The target is the G2/M phase-specific E3 ubiquitin-protein ligase-like protein from Clupeocephala.

Target sequence: MSTKQQCKFNINRSAVWEGALRGFQRLSYDPNLMICVKFSDDMGKNEEGLDLGGPRREFLRLLMDTIARSAMFEGKENCKNLALDSTALRGDWYYISGRAIAVHGGPPPNFLSPTVFSLLVGNSANPALEDIADLELFEKVRKISQSTTLEDLEKSKEPLLDYLASAGCLRPMRSLSDRDLLVHDIVMFQVIHRVQGPFQRFCEGLKTLGVLEKMRRHPDSFRPLFCYEPHMLTADQVDDLFNIHLSPEGSNRRAAEEMVVTFWRDYLQDAEEEEGPSKLQKILAFATGATAVPPIGFSPAPSIEFIHRGDDDFSSTPIFPLANTCVNCIRLPLHVSYQLFKEKFDFALGNTYGFGRV

Starting binder: MKERRRKIRRRRRRIRRIRKRWEKYLKAAAILLSDYDFNSEVAEFYMESWIDAIIEELGKDDPDFNEDDREYFIKKFREEIKKRR

Folding the sequences together gives this model.
């Protein structure tokens, strides 16, 4: 038995897709053989070193990113549908993309919409109006969906008559129930039927090494590989993000502050476990105005301070947490129980008009 | 002593979250490898490729990910894939 045969890929870092095409389209390419990658620069110089796994992994990572950003896909960054691209059809790039994903051997190309994933695994899909990536088309179809009389409905169709004819959706409207059917047919055409060719070629590529067949038998195991799962903040991440400004050890103020720190940490853990929209994102936005940590971090670094009696010009000590998003700071009242802390913090998160205002 | 116990609980929670996040990836890798007619050398290479890729992605999102964590999860992932094949 020998592993001497490999599929050699020569990759220029500035032309990853072109290098991938050359490699996958070679008559000698065999998906059962390992890919061996050699990088070069724009001057034709080969980088030093043998491919012991590092170059292969880097190439495949760059390739997945290139595919996700290509004209073959459209829509939101982490929720993309197929797009119809004539250059990609002529070059059979949808097939190559499916094959590349199948032999990728790693963490997921998790940019696909739930609609595309459902179709891949043989389920029906019911895309929404919001799945239309073309903003001009979306607005025109939205106006149709909002018409309330037959006269308004026929008028709202006028900017789309050529599109409707080409989509096979041009027909007289006899009632408002025809409006809803028309909107459905437009969405189905734009999102699914328009890209049936691209979809078929993508599926054929994914059959490489039996990947698509295994996806169809185990859809729940493969869904997280292909569909983006939102990057979840954790209680520990938020706790680490905030610098807690405690009074000096041994001072009179320190004991109450430390008690409230335990409430803050318990609050973060409870927020992580709550069902529904991420409460940790709401807490971050309350403090900073952002729902996610920027790649370069926050400037200034987020902080927690404490509200002591007599420290400010308030006529009475505030009972709600206060946020200053200009400096990413939360100021915490010195509540004596977790229940009271949670009640007042929950209120502050739910009522932006009543707090945080000077 | 309270601070040491808090650090231990945080590390345990972190490990559980990491494992839960990547358990589905381990299942998918094992499914892909289970029916494959690779000789043992090629099957081992694909298993290592999956593990290396998962470990690389895990490190990107966690600034506290260190060498001890890396070695722990390589061993754990290797065991889980082999169990499921």

Every structure and effect on binding described here is a computed prediction, presumably a reasonable guess but not a measurement.

## Variant 1: Trp50, Glu57 and Asp62

Changing the binder's Trp50 to Tyr, Glu57 to Met and Asp62 to Tyr leaves computed binding about the same. In the binder's second helix, Trp50 rests against target Gly105, Gly106 and Leu225, whereas the smaller tyrosine only grazes Gly105. Met57 brushes target Pro108, and loop position 62 has no lasting contact either way. The contacts don't explain why the lost packing has no net cost. The starting design remains the current lead.

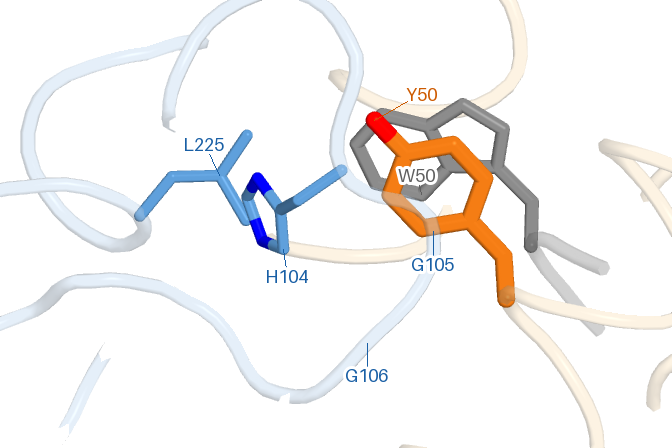
Trp50 to Tyr, with the old side chain in gray, the new one in orange, and target His104, Gly105, Gly106 and Leu225 in blue. The close-ups each come from a single predicted structure, whose polar contacts are dashed; the text follows the consensus of the predictions, so the two can differ.

## Variant 2: Arg6 and Phe38

With Arg6 to His and Phe38 to Leu, the modelled interaction gets stronger. Arg6, in the first helix, forms a salt bridge with target Asp239 but also lies against target Arg265, another positive charge. Histidine, which is mostly neutral, hydrogen-bonds to Asp239 and still touches Arg265, so it plausibly relieves the repulsion. In the binder's loop, Leu38 gives up the phenylalanine's contact with target Asn32. The two effects can't be separated, and both substitutions carry forward.

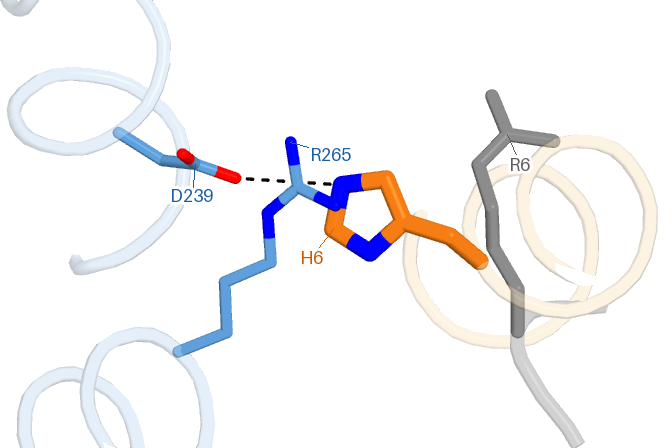
Arg6 to His, beside target Asp239 and Arg265.

## Variant 3: Ala28, Leu32 and Glu41

Ala28 to Arg, Leu32 to Phe and Glu41 to Arg send computed binding sharply down. In the current lead, Ala28 and Leu32 face a hydrophobic patch made of target Val211, Phe222 and Leu225, while Glu41 has no regular partner. A long, charged arginine and a bulky ring may fit that patch poorly, but the variant can't be placed reliably on the target, so this is conjecture. It is set aside.

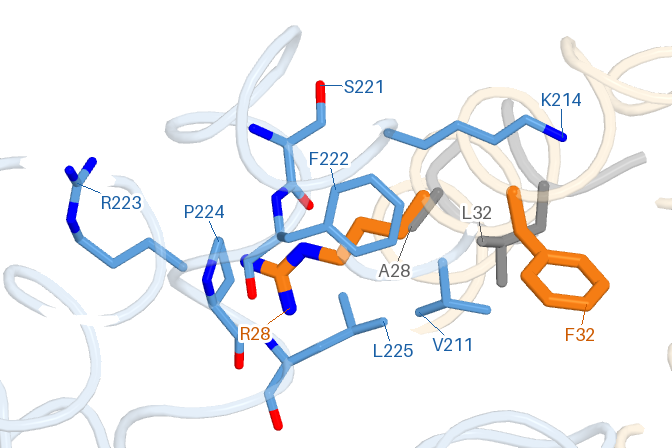
Leu32 to Phe and Ala28 to Arg, overlaid on the current lead's pose near target Val211, Lys214, Phe222 and Leu225.

## Variant 4: Leu26, Ser49 and Asp61

Together, Leu26 to Val, Ser49 to Met and Asp61 to Glu are predicted to improve binding. Ser49 hydrogen-bonds to the backbone of target Gly105. Methionine trades that bond for packing against Gly105 and target Arg57, and its long, flexible side chain can bury more surface. Positions 26 and 61 make no lasting contact before or after, so Met49 is the likeliest contributor, though it isn't tested alone. All three join the current lead.

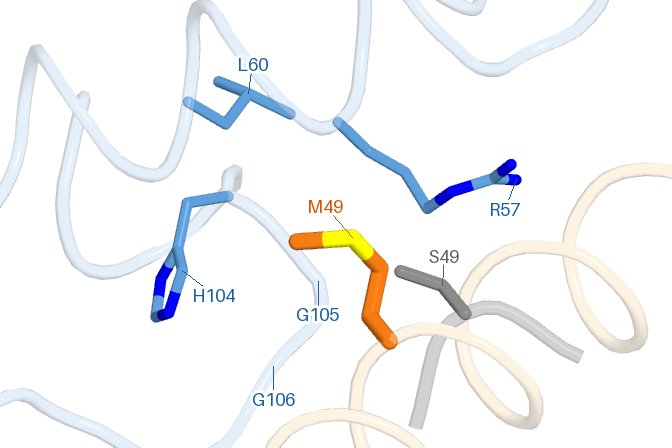
Ser49 to Met, among target Arg57, Leu60, His104 and Gly105.

## Variant 5: His6, Arg17 and Ile31

After His6 to Ile, Arg17 to Asn and Ile31 to Gln, the modelled interface deteriorates badly. No trustworthy pose emerges, leaving only the old contacts as clues. An isoleucine side chain can't reproduce His6's hydrogen bond to target Asp239, and asparagine can't replace Arg17's salt bridge to target Glu272. Glutamine puts a polar group where Ile31 nestles against target Lys214, His218 and Phe222. Any of these could matter, and the current lead stays.

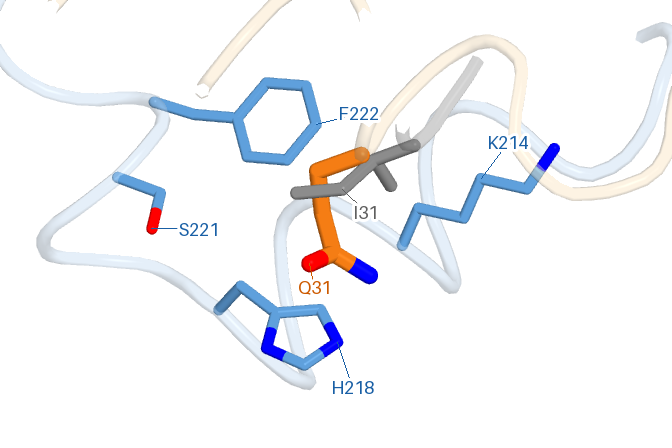
Ile31 to Gln, next to target Lys214, His218 and Phe222.

## Variant 6: Arg10, Lys27 and Met47

Arg10 to Lys, Lys27 to Asp and Met47 to Leu come next, and computed binding goes up. Arg10 forms salt bridges with target Asp236 and Asp240. Lysine keeps the positive charge that suits this acidic cluster, pairing with Asp239 and Asp240 while still leaning on Asp236. Asp27 just reaches target Ser221, and position 47 stays out of contact.

Elsewhere, the binder's Met49 gains packing with target Leu60 and His104, and its Lys24 with target Leu225, while Leu32 loses a backbone hydrogen bond to target Lys214. The gain may therefore reflect a small resettling of the interface. This variant becomes the current lead.

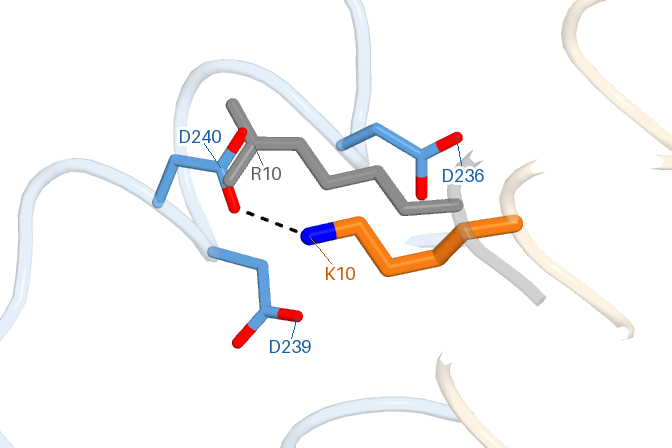
Arg10 to Lys, facing target Asp236, Asp239 and Asp240.

## Variant 7: Tyr25, Leu32 and Glu57

Tyr25 to Val, Leu32 to Lys and Glu57 to His make the modelled interaction much weaker. Leu32 sits against target Val211, Lys214 and Phe222, but lysine turns instead to hydrogen-bond with the backbone of target Ala102 and His104. Valine keeps Tyr25's contact with target Leu225 and loses Pro107, and His57 drops a hydrogen bond to target Asn110. The new polar bonds apparently don't repay these losses, and nothing carries forward.

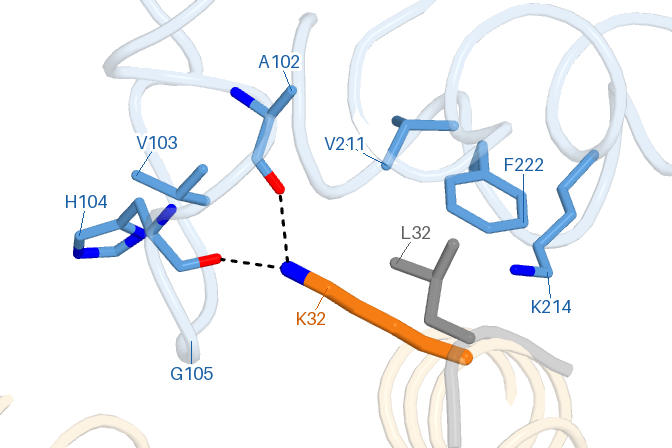
Leu32 to Lys, with target Ala102, His104, Val211, Lys214 and Phe222.

## Variant 8: Ala28 and Ala53

With Ala28 to Gly and Ala53 to Ser, predicted binding is essentially unchanged. Ala28 presses on target Phe222, while glycine only skims that ring and its neighbors Ser221 and Leu225. Ser53 lies against target Pro107 just as alanine does. Both side chains stay small, which may be why the pair is tolerated. The current lead keeps its alanines.

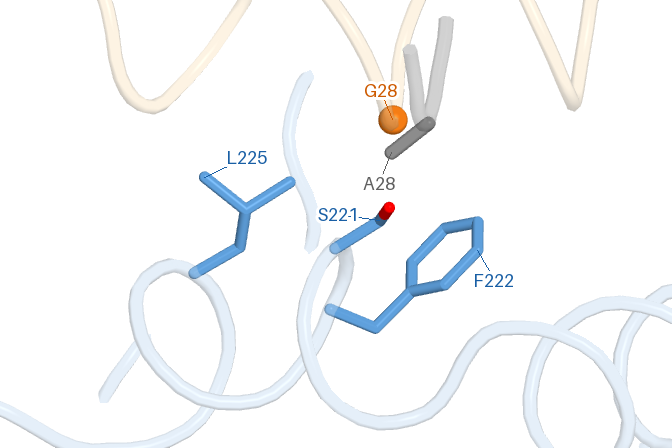
Ala28 to Gly, near target Ser221, Phe222 and Leu225.

## Variant 9: Ala29, Tyr46 and Asp52

The combination of Ala29 to Leu, Tyr46 to Leu and Asp52 to Gly is predicted to impair binding severely. Tyr46 covers target Gly105, whereas leucine only brushes Val103. Gly52 removes a salt bridge to target Arg57 and may also loosen the second helix, since glycine is a poor helix former. Position 29 has no stable contact in either form. The blame can't be apportioned, and the variant is dropped.

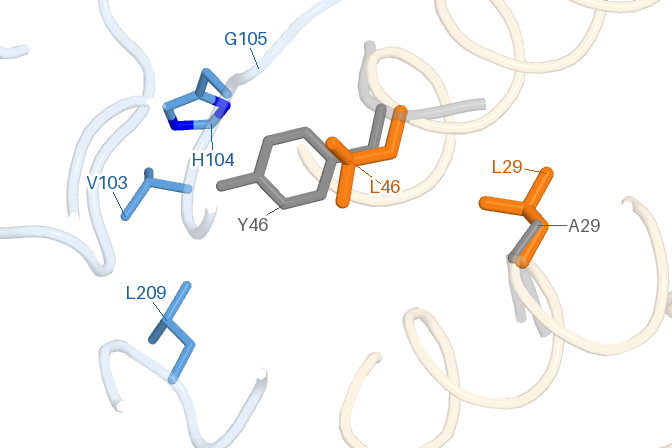
Tyr46 to Leu and Ala29 to Leu, with target Val103, Gly105 and Leu209.

## Variant 10: Tyr46, Ala53 and Glu57

When Tyr46 to Leu is combined with Ala53 to Ser and Glu57 to Met, computed binding falls steeply. This time Leu46 holds on to target Gly105, and Ser53 to Pro107, but Met57 loses the hydrogen bond to target Asn110.

Ser53 is tolerated in variant 8 and Met57 in variant 1, so suspicion falls on losing the tyrosine, although its own contacts don't show why. Glu57 has no hydrogen bond to lose in variant 1, however, so it may matter more here. The current lead stands.

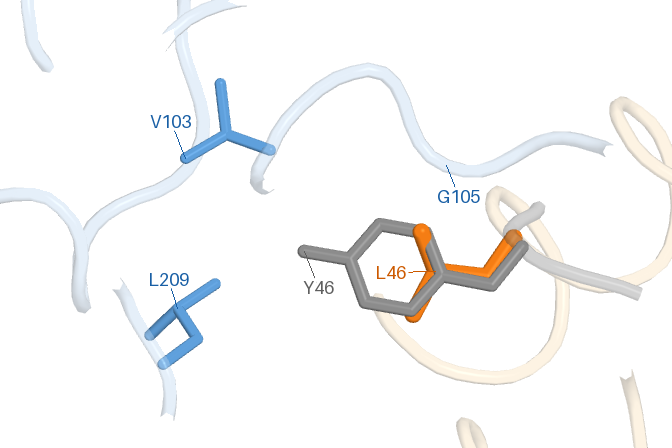
Tyr46 to Leu, beside target Val103, Gly105 and Leu209.

## Variant 11: Arg13, Asp27 and Ala53

Arg13 to Lys, Asp27 to Glu and Ala53 to Gly greatly weaken the modelled interaction. Arg13 forms a salt bridge with target Asp236 and a hydrogen bond with Gln269. Lysine still touches Gln269 but pairs with target Asp270, and the binder's Lys10 loses its bridge to Asp240. Gly53 scarcely reaches target Pro107, while position 27 remains marginal. New salt bridges appear along the first helix, which suggests that adding charge pairs is not enough in itself. None of the substitutions is kept.

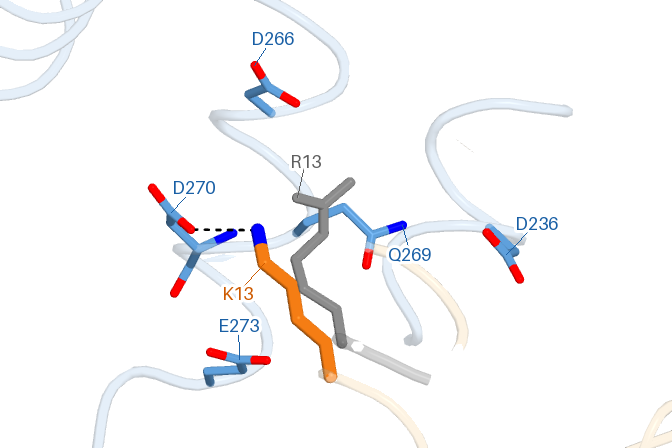
Arg13 to Lys, among target Asp236, Gln269, Asp270 and Glu273.

## Variant 12: Ile31, Phe45 and Glu48

With Ile31 to Thr, Phe45 to Leu and Glu48 to Leu, the modelled interface deteriorates drastically. In the current lead, Ile31 meets the patch around target Phe222, Phe45 spans target Met34, Arg56, Arg57 and Leu60, and Glu48 pairs with Arg57. The substitutions shrink two hydrophobic side chains and remove a charge. That could weaken both helices' hold, but the variant's pose is too uncertain to tell. It is discarded.

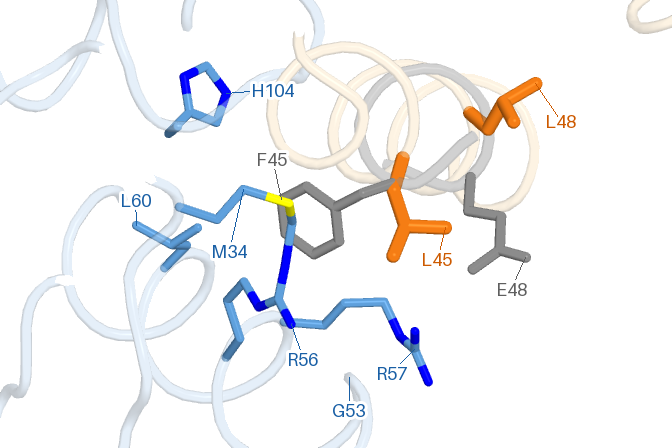
Phe45 to Leu and Glu48 to Leu, overlaid on the current lead's pose near target Met34, Arg56, Arg57 and Leu60.

## Variant 13: Arg21 and Phe45

Arg21 to Gln and Phe45 to Leu bring computed binding down. Position 21 has no persistent contact before or after, so this is a cleaner look at position 45. Leucine retains target Met34 but loses Arg56, Arg57 and Leu60. The broad phenyl ring probably matters because it can cover the arginines' hydrocarbon stems and the nearby hydrophobic residues at once. The current lead is unchanged.

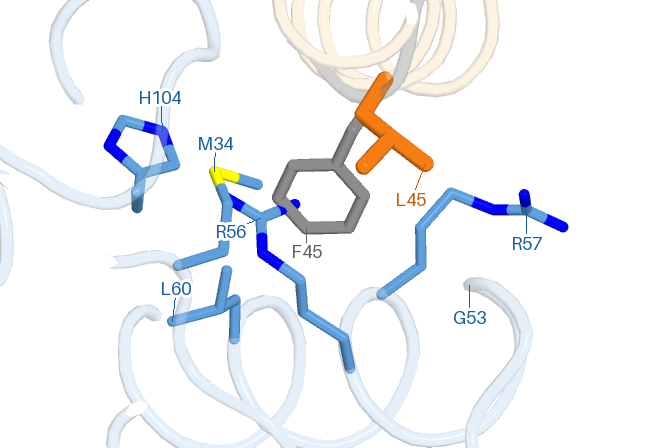
Phe45 to Leu, with target Met34, Arg56, Arg57 and Leu60.

## Variant 14: Tyr36, Trp50 and Glu61

Following Tyr36 to Asp, Trp50 to Tyr and Glu61 to Lys, the modelled interaction gets weaker. In the current lead, Trp50 hydrogen-bonds to the backbone of target Gly105 and lies across Gly106, Pro107, Pro108 and Leu225. Tyrosine keeps only Gly106 and Pro107. Asp36 loses a faint contact with target Leu209, and position 61 merely grazes the target either way.

Tyr50 is tolerated in variant 1, so either the tryptophan contributes more in this lead or the accompanying substitutions make the difference. The variant is not kept.

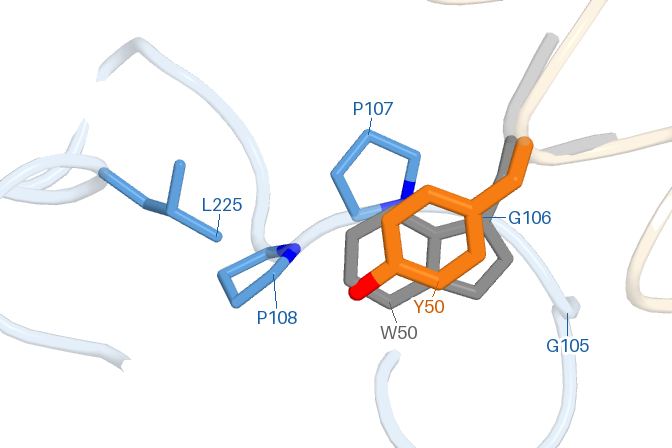
Trp50 to Tyr, against target Gly105, Gly106, Pro107, Pro108 and Leu225.

## Variant 15: Glu3, Glu41 and Trp50

Glu3 to Lys, Glu41 to Lys and Trp50 to Leu are predicted to impair binding heavily. Of the tryptophan's partners, leucine keeps only target Gly106, and its side chain can't donate a hydrogen bond. Reversing the charge at position 3 breaks a salt bridge to target Arg265, and Lys41 has a looser hold on target Met34. The whole binder shifts, perhaps through these losses combined, and the current lead is retained.

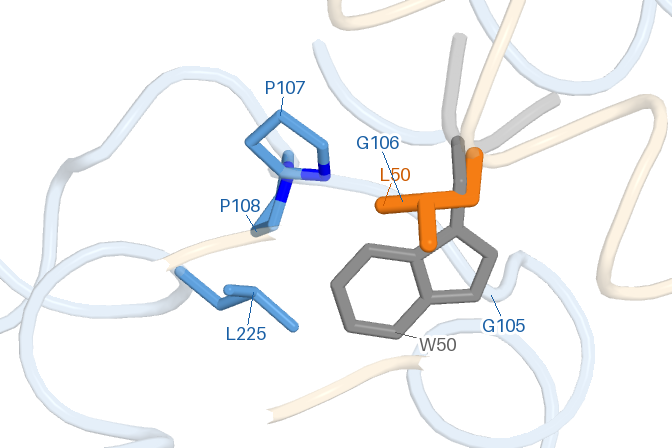
Trp50 to Leu, near target Gly105, Gly106, Pro107, Pro108 and Leu225.

## Variant 16: Arg13, Asp35 and Phe45

With Arg13 to Gln, Asp35 to Gln and Phe45 to Asp, computed binding drops a long way. The glutamines give up salt bridges to target Asp236 and Lys214 respectively, though Gln35 finds a hydrogen bond to the backbone of target Leu209. Asp45 touches only target Met34 and pairs with neither nearby arginine. As in variant 13, this suggests that position 45 needs a broad nonpolar surface. These substitutions are also left behind.

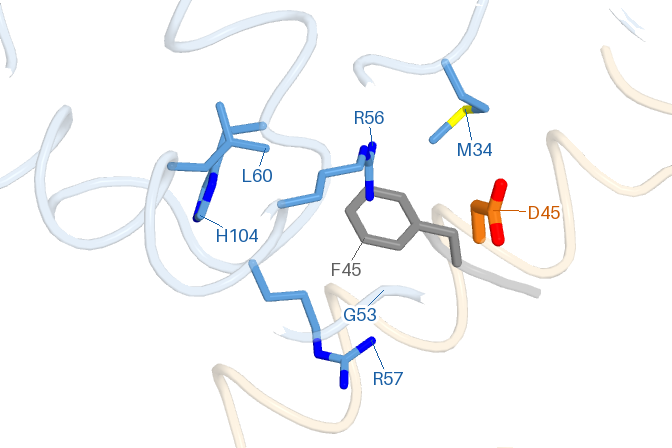
Phe45 to Asp, with target Met34, Arg56, Arg57 and Leu60.

## What the predictions favor

The best design overall is variant 6, with a confidently modelled interface and far stronger predicted binding than the start. It carries Arg6 to His, Arg10 to Lys, Leu26 to Val, Lys27 to Asp, Phe38 to Leu, Met47 to Leu, Ser49 to Met and Asp61 to Glu.

Final binder: MKERRHKIRKRRRRIRRIRKRWEKYVDAAAILLSDYDLNSEVAEFYLEMWIDAIIEELGKEDPDFNEDDREYFIKKFREEIKKRR

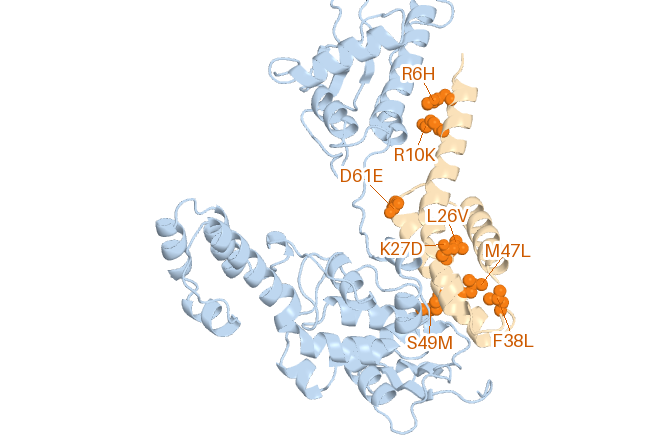
The final complex, with the target in pale blue, the binder in pale orange and the side chains that differ from the start as orange spheres.

On the binder's first helix, the predictions favor matched charges: Lys10 and Arg13 toward the target's Asp236, Asp239 and Asp240 cluster, with acidic Glu3 and neutral, hydrogen-bonding His6 beside target Arg265. Farther along, they favor Tyr25, a small residue at 28, and hydrophobic Ile31 and Leu32 over the patch around target Phe222 and Leu225.

On the second helix, they favor broad packing. Phe45 and Met49 cover target Arg57 and Leu60, while aromatic Tyr46 and Trp50, with alanine or serine at 53, lie along the target loop from Gly105 to Pro108. Acidic binder residues border this core: Glu48 and Asp52 at target Arg57, Glu57 at target Asn110, and the loop's Asp35 at target Lys214.

The predictions disfavor positive charge beside target Arg265, charged or polar residues at binder positions 28, 31 and 32, smaller replacements for the second helix's aromatic rings, and glycine at 52 or 53. Because every variant changes several residues, these preferences are inferences, best supported where different variants agree, as they do for Phe45.